# A nanobody against a DUF1801 protein, mutation by mutation

The target was a DUF1801 domain-containing protein from a Hyphomicrobiales bacterium: MATGPHRWLKVAMANSDSFPLVFAELKQLFVPYVARLVVTGDNASEYALDAPASTPYPKGLFFGSVRLGKRYVSYHLMPVYLFPDLLDGITDPLRKRMQGKSCFNFTRLDAALVAELSELTDAGFVRYRQAEIV

The starting binder was a nanobody of 122 residues: QVQLVESGGGVVQAGGSLRLSCAASGSTDGIITMAWYRQAPGNVRRLVAAIILITGSTNYEDSVRGRFTISRDNAENTVSLQMNSLKPEDTAIYYCNVERVPGGSGEIYDSWGQGTQVTVSS

Folding the sequences together gives this model.
């Protein structure tokens, strides 16, 4: 396969080469909610969803997205910004992936982290429903 | 664009009170938080008080807790800061801030007012 300097350079680029697979798997975490949300972006580098129009937000409100970036794949979950107590119970490994108040960055997937993020996404959706945003 | 206009600043004696007001206009869809920041001479701008609009949950800097109250008018475009028991160290320019997350992009946009001076004399 790779040899010498070419192998070193190829290995250094391999993390970004796997990002489309990371993106696809993280996108699947939104699939259970698609019928109740509005897809606002759906291409090779971004999958984005809004809550539809509601009484508190007559023009809708951002729910979440997955964005393929140069250094990481970003999972943005707006419910944890609005309801920060959702973060009280997350594990240290997931917390270490956070950037800012509502984004989680990945270069590779860990099945335990993905399962935890799936549960957090469901909790976020429930909170949007309880607030009548969805 | 959101335009923010602060009012209510001025000069007041220590122990006195002021009420700041901030009116938001323009593209106000997707506002999730409204806040007041302040900046004293030679210092960085710091959070004073914030309110999450959907829940009404508030957060205060420790030095103002119990003295300042942030509130939102039912009109939904105005946020106020009631400042009681003012101290000389409260002297600063006070800035209104909103955070918006309009649909589609997922970016959180900050908008800032021009600031209003509060001066507390001893």
């Amino acid at each position: 396969m790779a040899t010498g300097p070419h192998r070193w350079l190829k290995v250094a680029m391999a993390n970004s080469d796997s990002f489309p697979l990371v993106f696809a798997e993280l996108k699947q975490l939104f699939v259970p909610y698609v019928a109740r949300l509005v897809v606002t972006g759906d291409n090779a580098s971004e999958y984005a969803l809004d809550a539809p129009a509601s009484t508190p937000y007559p023009k809708g409100l951002f729910f979440g997205s997955v964005r393929l970036g140069k250094r990481y794949v970003s999972y943005h979950l707006m419910p944890v910004y609005l309801f920060p107590d959702l973060l009280d119970g997350i594990t240290d490994p997931l917390r270490k992936r956070m950037q800012g108040k509502s984004c989680f960055n990945f270069t590779r997937l860990d099945a335990a982290l993905v399962a935890e993020l799936s549960e957090l996404t469901d909790a976020g959706f429930v909170r949007y429903r309880q607030a009548e945003i969805v | 664009q959101v335009q923010l206009v602060e009012s209510g600043g001025g000069v007041v004696q220590a122990g006195g009170s002021l009420r700041l007001s901030c009116a938001a206009s323009g593209s106000t869809d997707g506002i999730i938080t409204m806040a007041w920041y302040r900046q004293a001479p030679g210092n960085v701008r710091r959070l004073v008080a914030a309110i999450i609009l959907i829940t009404g949950s508030t957060n205060y800097e420790d030095s103002v807790r119990g003295r300042f109250t942030i509130s939102r008018d039912n009109a939904e475009n105005t946020v106020s800061l009631q400042m009681n028991s003012l101290k000389p160290e409260d002297t600063a320019i006070y800035y209104c801030n909103v955070e918006r997350v309009p649909g589609g992009s997922g970016e959180i946009y900050d908008s800032w007012g021009q600031g209003t001076q509060v001066t507390v004399s001893s």

Residues are numbered sequentially along each chain, not by an antibody scheme. All structures and changes in binding described here came from computation, not from experiment.

The site on the target combined helical residues, including M78, Y81 and L82, with strand residues such as D50, F62 and R67 and loop residues such as P56, Y57, K59 and F83. At the start, the binder's CDR1 lay against Y57, K59, Y81 and L82, and its CDR2 against P56, F83 and I133. CDR3 covered F62 and M78 and formed hydrogen bonds with D50, R67, H76 and Y81. Each design below added one mutation to the current lead, the best binder up to that point.

## T to S at position 55

When T to S at position 55 was modeled, the complex with the target was stabilized. The threonine, in CDR2, had rested against the target's F83. Serine kept that contact and added a hydrogen bond to the backbone of L82. Nearby, the binder's I52 gained contact with the target's L82 and P84, and its I54 with L82. Serine retains threonine's hydroxyl without the methyl group, which may have let the loop settle closer. This design became the current lead.

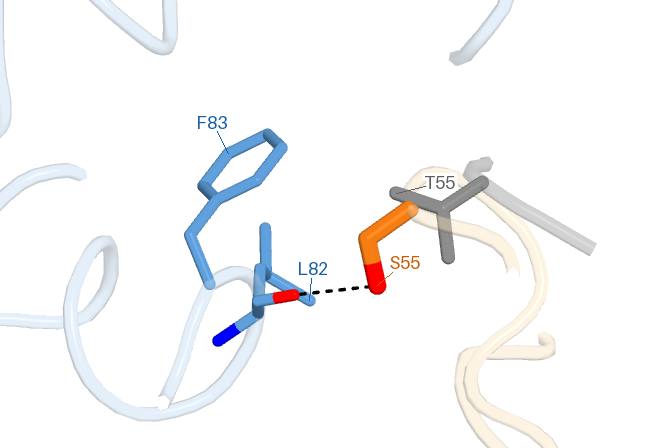
T to S at position 55 beside the target's L82 and F83, with the old side chain in gray, the new one in orange and target residues in blue. Here and below, any dashes link polar atoms that lie close in one sampled model; only those that persist from model to model count as bonds in the text.

## I to D at position 52

With I to D at position 52, predicted binding came out far weaker than for the current lead. This CDR2 isoleucine had lain against the target's L82 and P84, whereas aspartate only grazed L82. The binder's S55 lost both its hydrogen bond and its contact with F83, and its I54 traded the target's P56 for Y57. A short, charged side chain was probably a poor partner for this nonpolar patch. Isoleucine stayed.

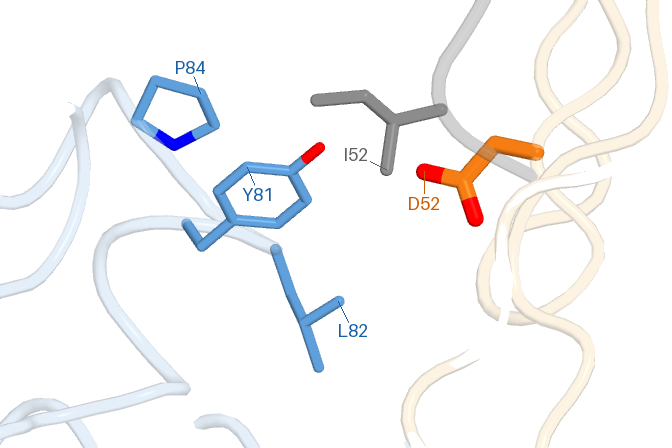
I to D at position 52, with the target's Y81, L82 and P84.

## E to R at position 107

Relative to the current lead, E to R at position 107 strengthened the predicted association. Neither side chain at this CDR3 position made a lasting contact with the target, so the contacts did not explain the gain. Reversing the charge might have helped at a distance, but that is conjecture. The mutation was carried forward alongside S55.

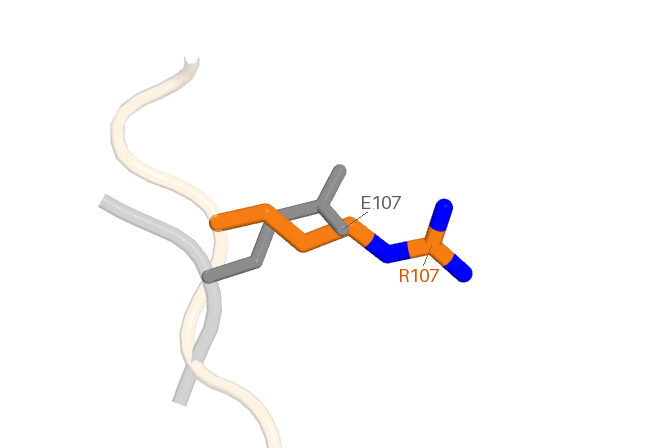
E to R at position 107, with no target residue near enough to draw.

## I to S at position 52

For I to S at position 52, predicted binding moved sharply downward. Serine made no persistent contact where isoleucine had met the target's L82 and P84. The binder's S55 again lost its hold on L82 and F83, although its I54 picked up Y57 and I133. Since an uncharged replacement also fared badly, the missing hydrophobic bulk was the likely problem in both designs. The lead was unchanged.

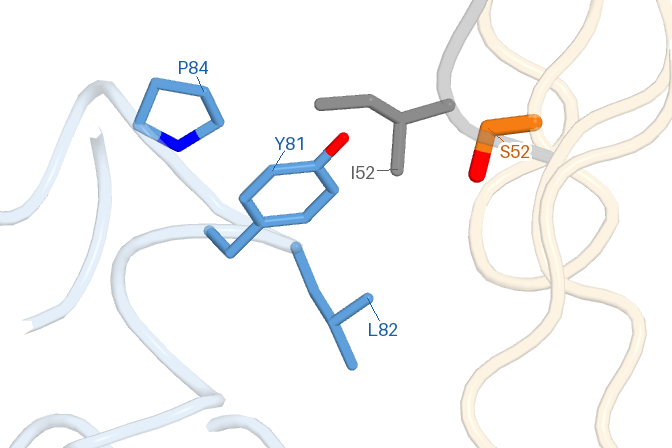
I to S at position 52, with the target's Y81, L82 and P84.

## I to F at position 32

When I to F at position 32 was modeled, the complex was greatly destabilized. The CDR1 isoleucine had sat against the target's Y81 and L82. The mutant could not be placed reliably on the target, so its contacts could not be interpreted. A rigid ring may have fitted less well than a compact, branched side chain. The mutation was dropped.

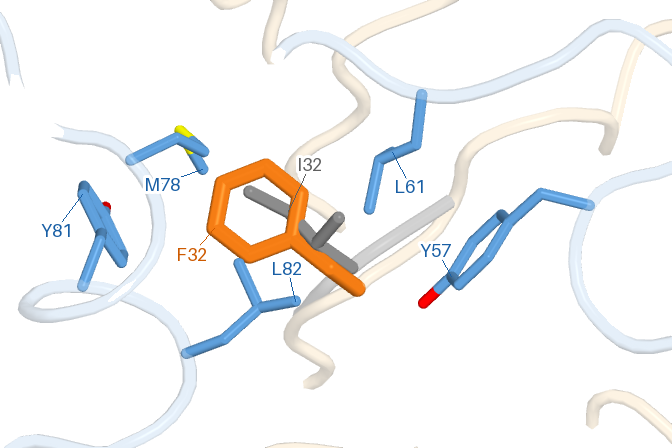
I to F at position 32, with the target's Y57, L61, M78, Y81 and L82.

## G to S at position 106

With G to S at position 106, computed binding came out stronger than for the current lead. In that lead, the CDR3 glycine only brushed the target's F62 and H76. Serine made firm contact with F62, while the binder's V101 lost its contacts with F62 and M78. A small side chain may have filled space beside the ring and steadied a flexible loop. S106 joined S55 and R107 in the lead.

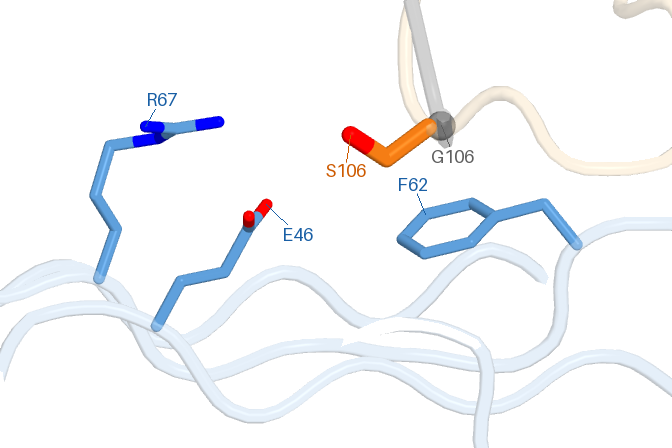
G to S at position 106, with the target's E46, F62 and R67.

## V to W at position 101

Relative to the current lead, V to W at position 101 weakened the predicted association. The CDR3 valine had only skimmed the target's L61, F62 and M78, while tryptophan pressed against D50, G60, L61 and F62. Elsewhere, the binder's D29 gained a salt bridge to K59, its I32 reached M78, and its T33 hydrogen-bonded to Y81. However, its G104 lost a backbone hydrogen bond to the target's D50. That loss, or the strain of housing a large ring, may have outweighed the added contacts. Valine was retained.

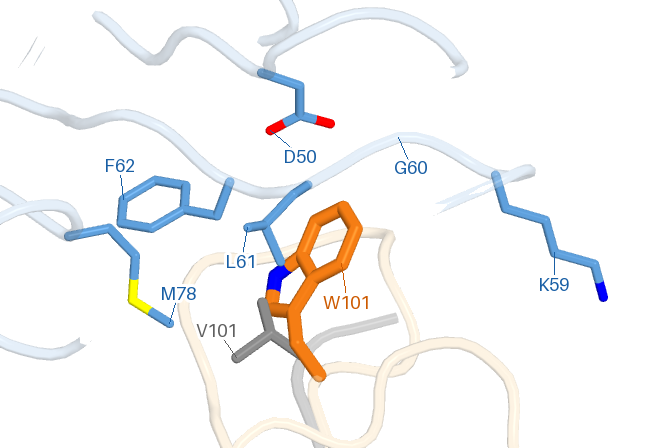
V to W at position 101, with the target's D50, K59, G60, L61, F62 and M78.

## G to S at position 104

The predicted effect of G to S at position 104 was a drop in binding. The backbone of this CDR3 glycine had hydrogen-bonded to the target's D50, but serine made only glancing contact with it. Glycine can adopt backbone angles that other residues resist, and the bond may have depended on that freedom. Glycine stayed.

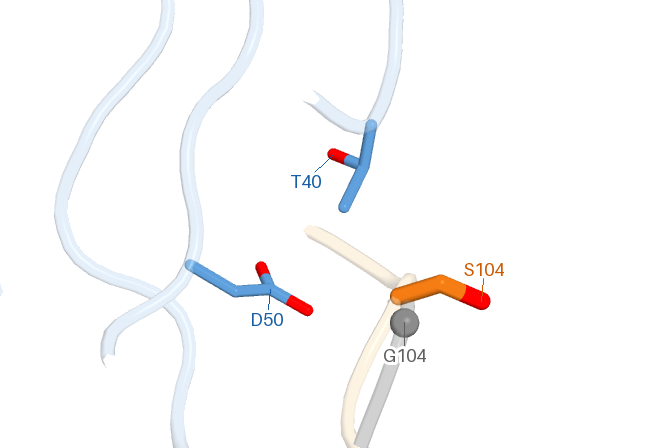
G to S at position 104, with the target's T40 and D50.

## I to P at position 32

When I to P at position 32 was modeled, the complex was strongly destabilized. In the current lead, isoleucine touched the target's Y57, Y81 and L82, and proline kept only the latter two. The binder's I31 lost its backbone hydrogen bond to Y57, and its I108 lost contact with M78. Gains elsewhere, including a salt bridge from the binder's E99 to the target's K101, did not compensate. Proline restricts the backbone and probably distorted CDR1, so it was not kept.

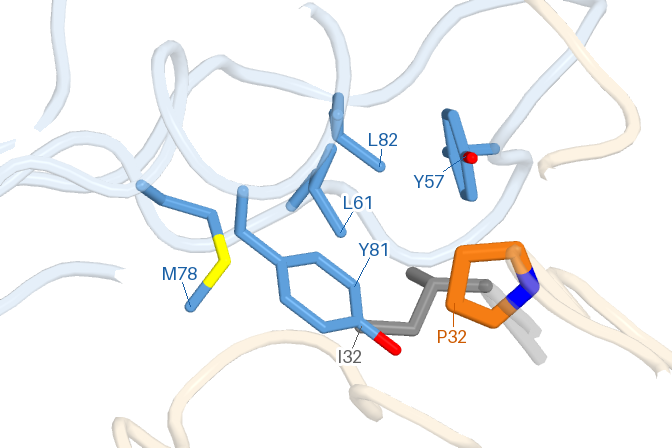
I to P at position 32, with the target's Y57, L61, M78, Y81 and L82.

## I to F at position 32, with S106 present

With I to F at position 32 in the lead that now carried S106, predicted binding came out weaker. Phenylalanine kept the target's Y81 and L82 but exchanged Y57 for M78. The binder's V101 gained contact with F62, while its I54 lost A131. Together, the substitutions here suggested that isoleucine's shape mattered as well as its nonpolar character. The lead kept I32.

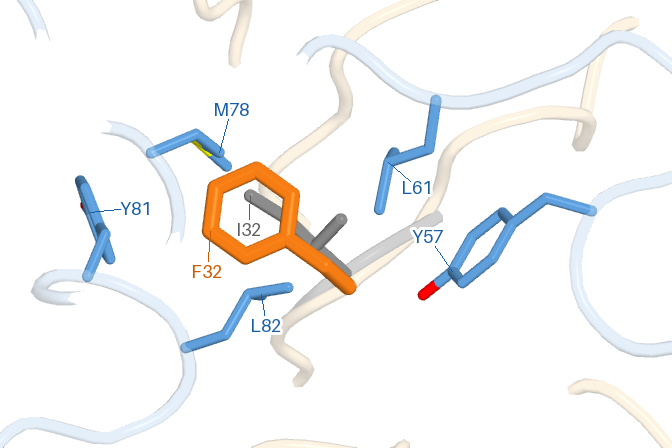
I to F at position 32, with the target's Y57, L61, M78, Y81 and L82.

## S to N at position 106

Relative to the current lead, S to N at position 106 left the predicted association about the same. Asparagine preserved serine's contact with the target's F62 and added a hydrogen bond to E46. Such a bond can be worth little when both partners give up bonds to water to form it. Serine remained in the lead.

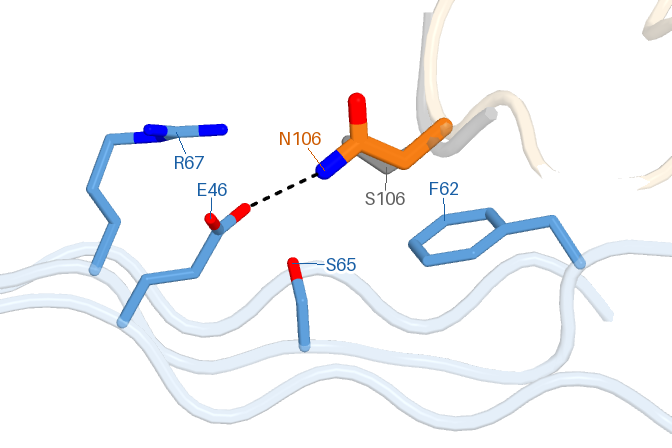
S to N at position 106, with the target's E46, F62, S65 and R67.

## I to N at position 31

For I to N at position 31, computed binding fell steeply. The backbone of this CDR1 isoleucine had hydrogen-bonded to the target's Y57, which asparagine scarcely reached. The binder's T33 gained a hydrogen bond to Y81, and its I54 lost contact with A131. Because the original bond came from the backbone, the isoleucine side chain presumably helped by holding the loop in position. The mutation was discarded.

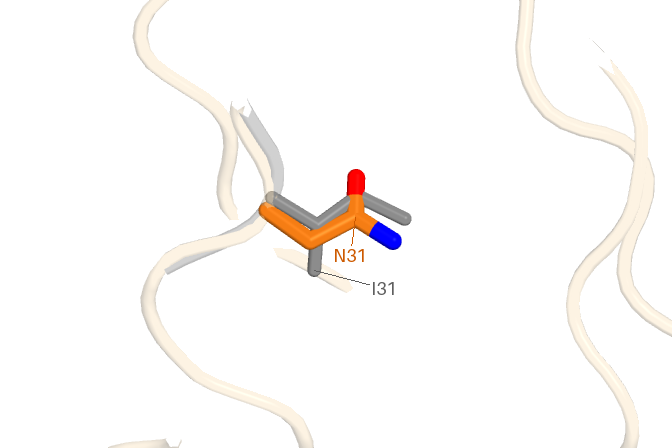
I to N at position 31, with no target residue near enough to draw.

## D to I at position 29

When D to I at position 29 was modeled, the complex was destabilized. Both side chains at this CDR1 position lay against the target's K59, so contacts alone did not account for the difference. Removing a negative charge beside a lysine was a plausible cause. Aspartate stayed.

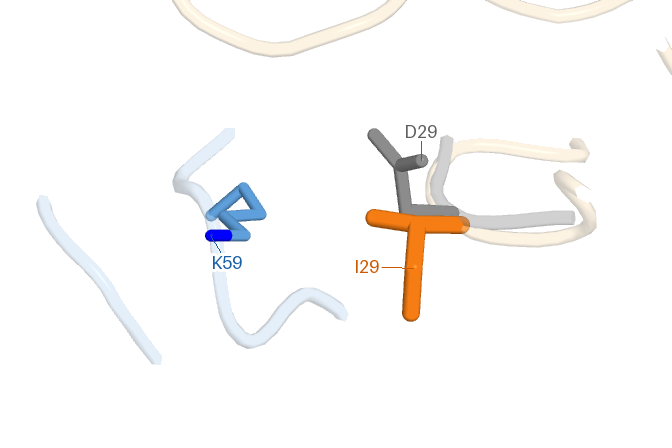
D to I at position 29, with the target's K59.

## G to I at position 30

With G to I at position 30, predicted binding came out much weaker than for the current lead. The CDR1 glycine had hardly met the target's Y57, whereas isoleucine leaned against it. The binder's D29 lost K59, its I31 lost the hydrogen bond to Y57, and its I54 shifted from P56 to Y57. A new hydrogen bond from the binder's T28 to K59 did not make up for this. The branched side chain likely pushed the loop out of place, and glycine was retained.

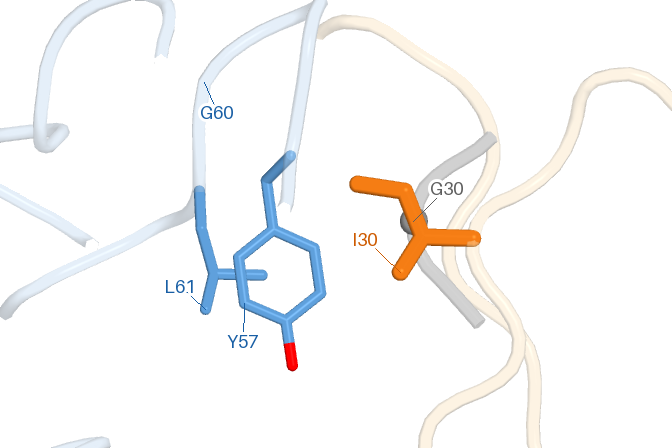
G to I at position 30, with the target's Y57, G60 and L61.

## E to Y at position 99

Relative to the current lead, E to Y at position 99 greatly weakened the predicted association. The CDR3 glutamate had hydrogen-bonded to the target's Y81. No trustworthy arrangement of the complex emerged with tyrosine, leaving the cause uncertain. A carboxylate is a good acceptor for a tyrosine hydroxyl, and a bulky ring may have been unable to replace it. The lead did not change.

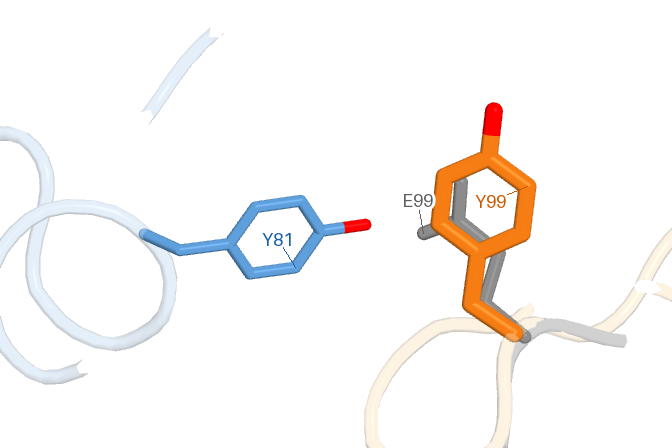
E to Y at position 99, with the target's Y81.

## D to E at position 29

For D to E at position 29, predicted binding moved in neither direction to any clear degree. Glutamate rested against the target's K59 as aspartate had. Set beside the isoleucine result, this suggested that negative charge mattered more here than exact length. The lead kept aspartate.

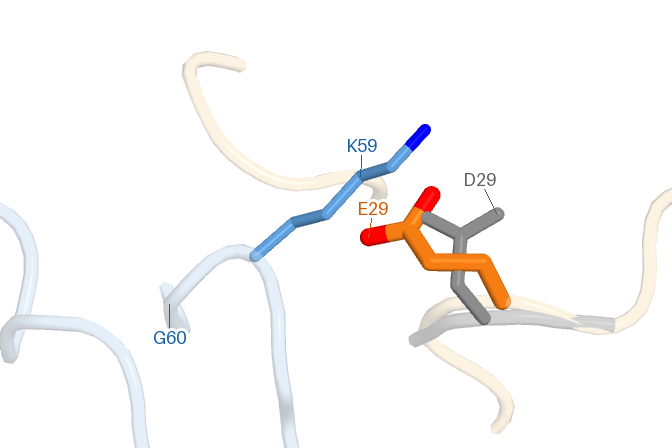
D to E at position 29, with the target's K59 and G60.

## The best design and what the target favors

The best design carried T to S at position 55, G to S at position 106 and E to R at position 107. It was predicted to bind far better than the starting nanobody, with a confidently modeled interface.

Its sequence was: QVQLVESGGGVVQAGGSLRLSCAASGSTDGIITMAWYRQAPGNVRRLVAAIILISGSTNYEDSVRGRFTISRDNAENTVSLQMNSLKPEDTAIYYCNVERVPGGSSRIYDSWGQGTQVTVSS

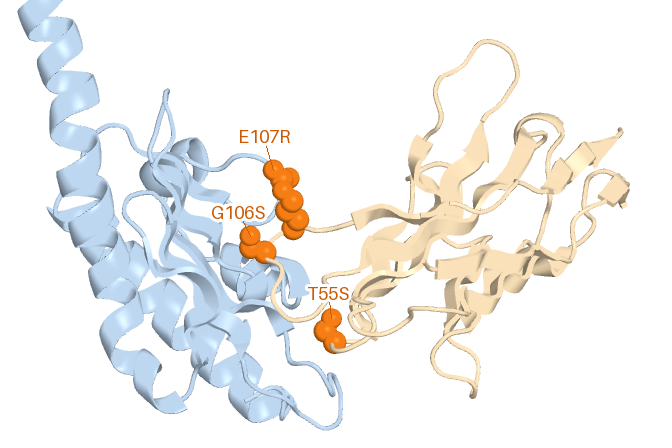
The whole final complex, with the target in pale blue, the binder in pale orange and the side chains that differ from the start as orange spheres.

The predictions favored a hydrophobic core of binder isoleucines: I32 against the target's Y57, Y81 and L82, and I52 against L82 and P84. The binder's I54 and I108 extended this surface toward F83 and M78, respectively, though neither was varied. Around that core, the models preferred serine at binder position 55 to bond with the backbone of L82, glutamate at 99 for Y81, either acidic residue at 29 beside K59, and serine or asparagine at 106 against F62. Arginine was favored over glutamate at 107, for reasons the contacts left open.

The predictions also favored keeping the binder's G30, I31 and G104, which appeared to support backbone hydrogen bonds to the target's Y57 and D50. They argued against small polar residues at 52, phenylalanine or proline at 32, and large aromatic rings at 99 or 101, even where a substitution added contacts.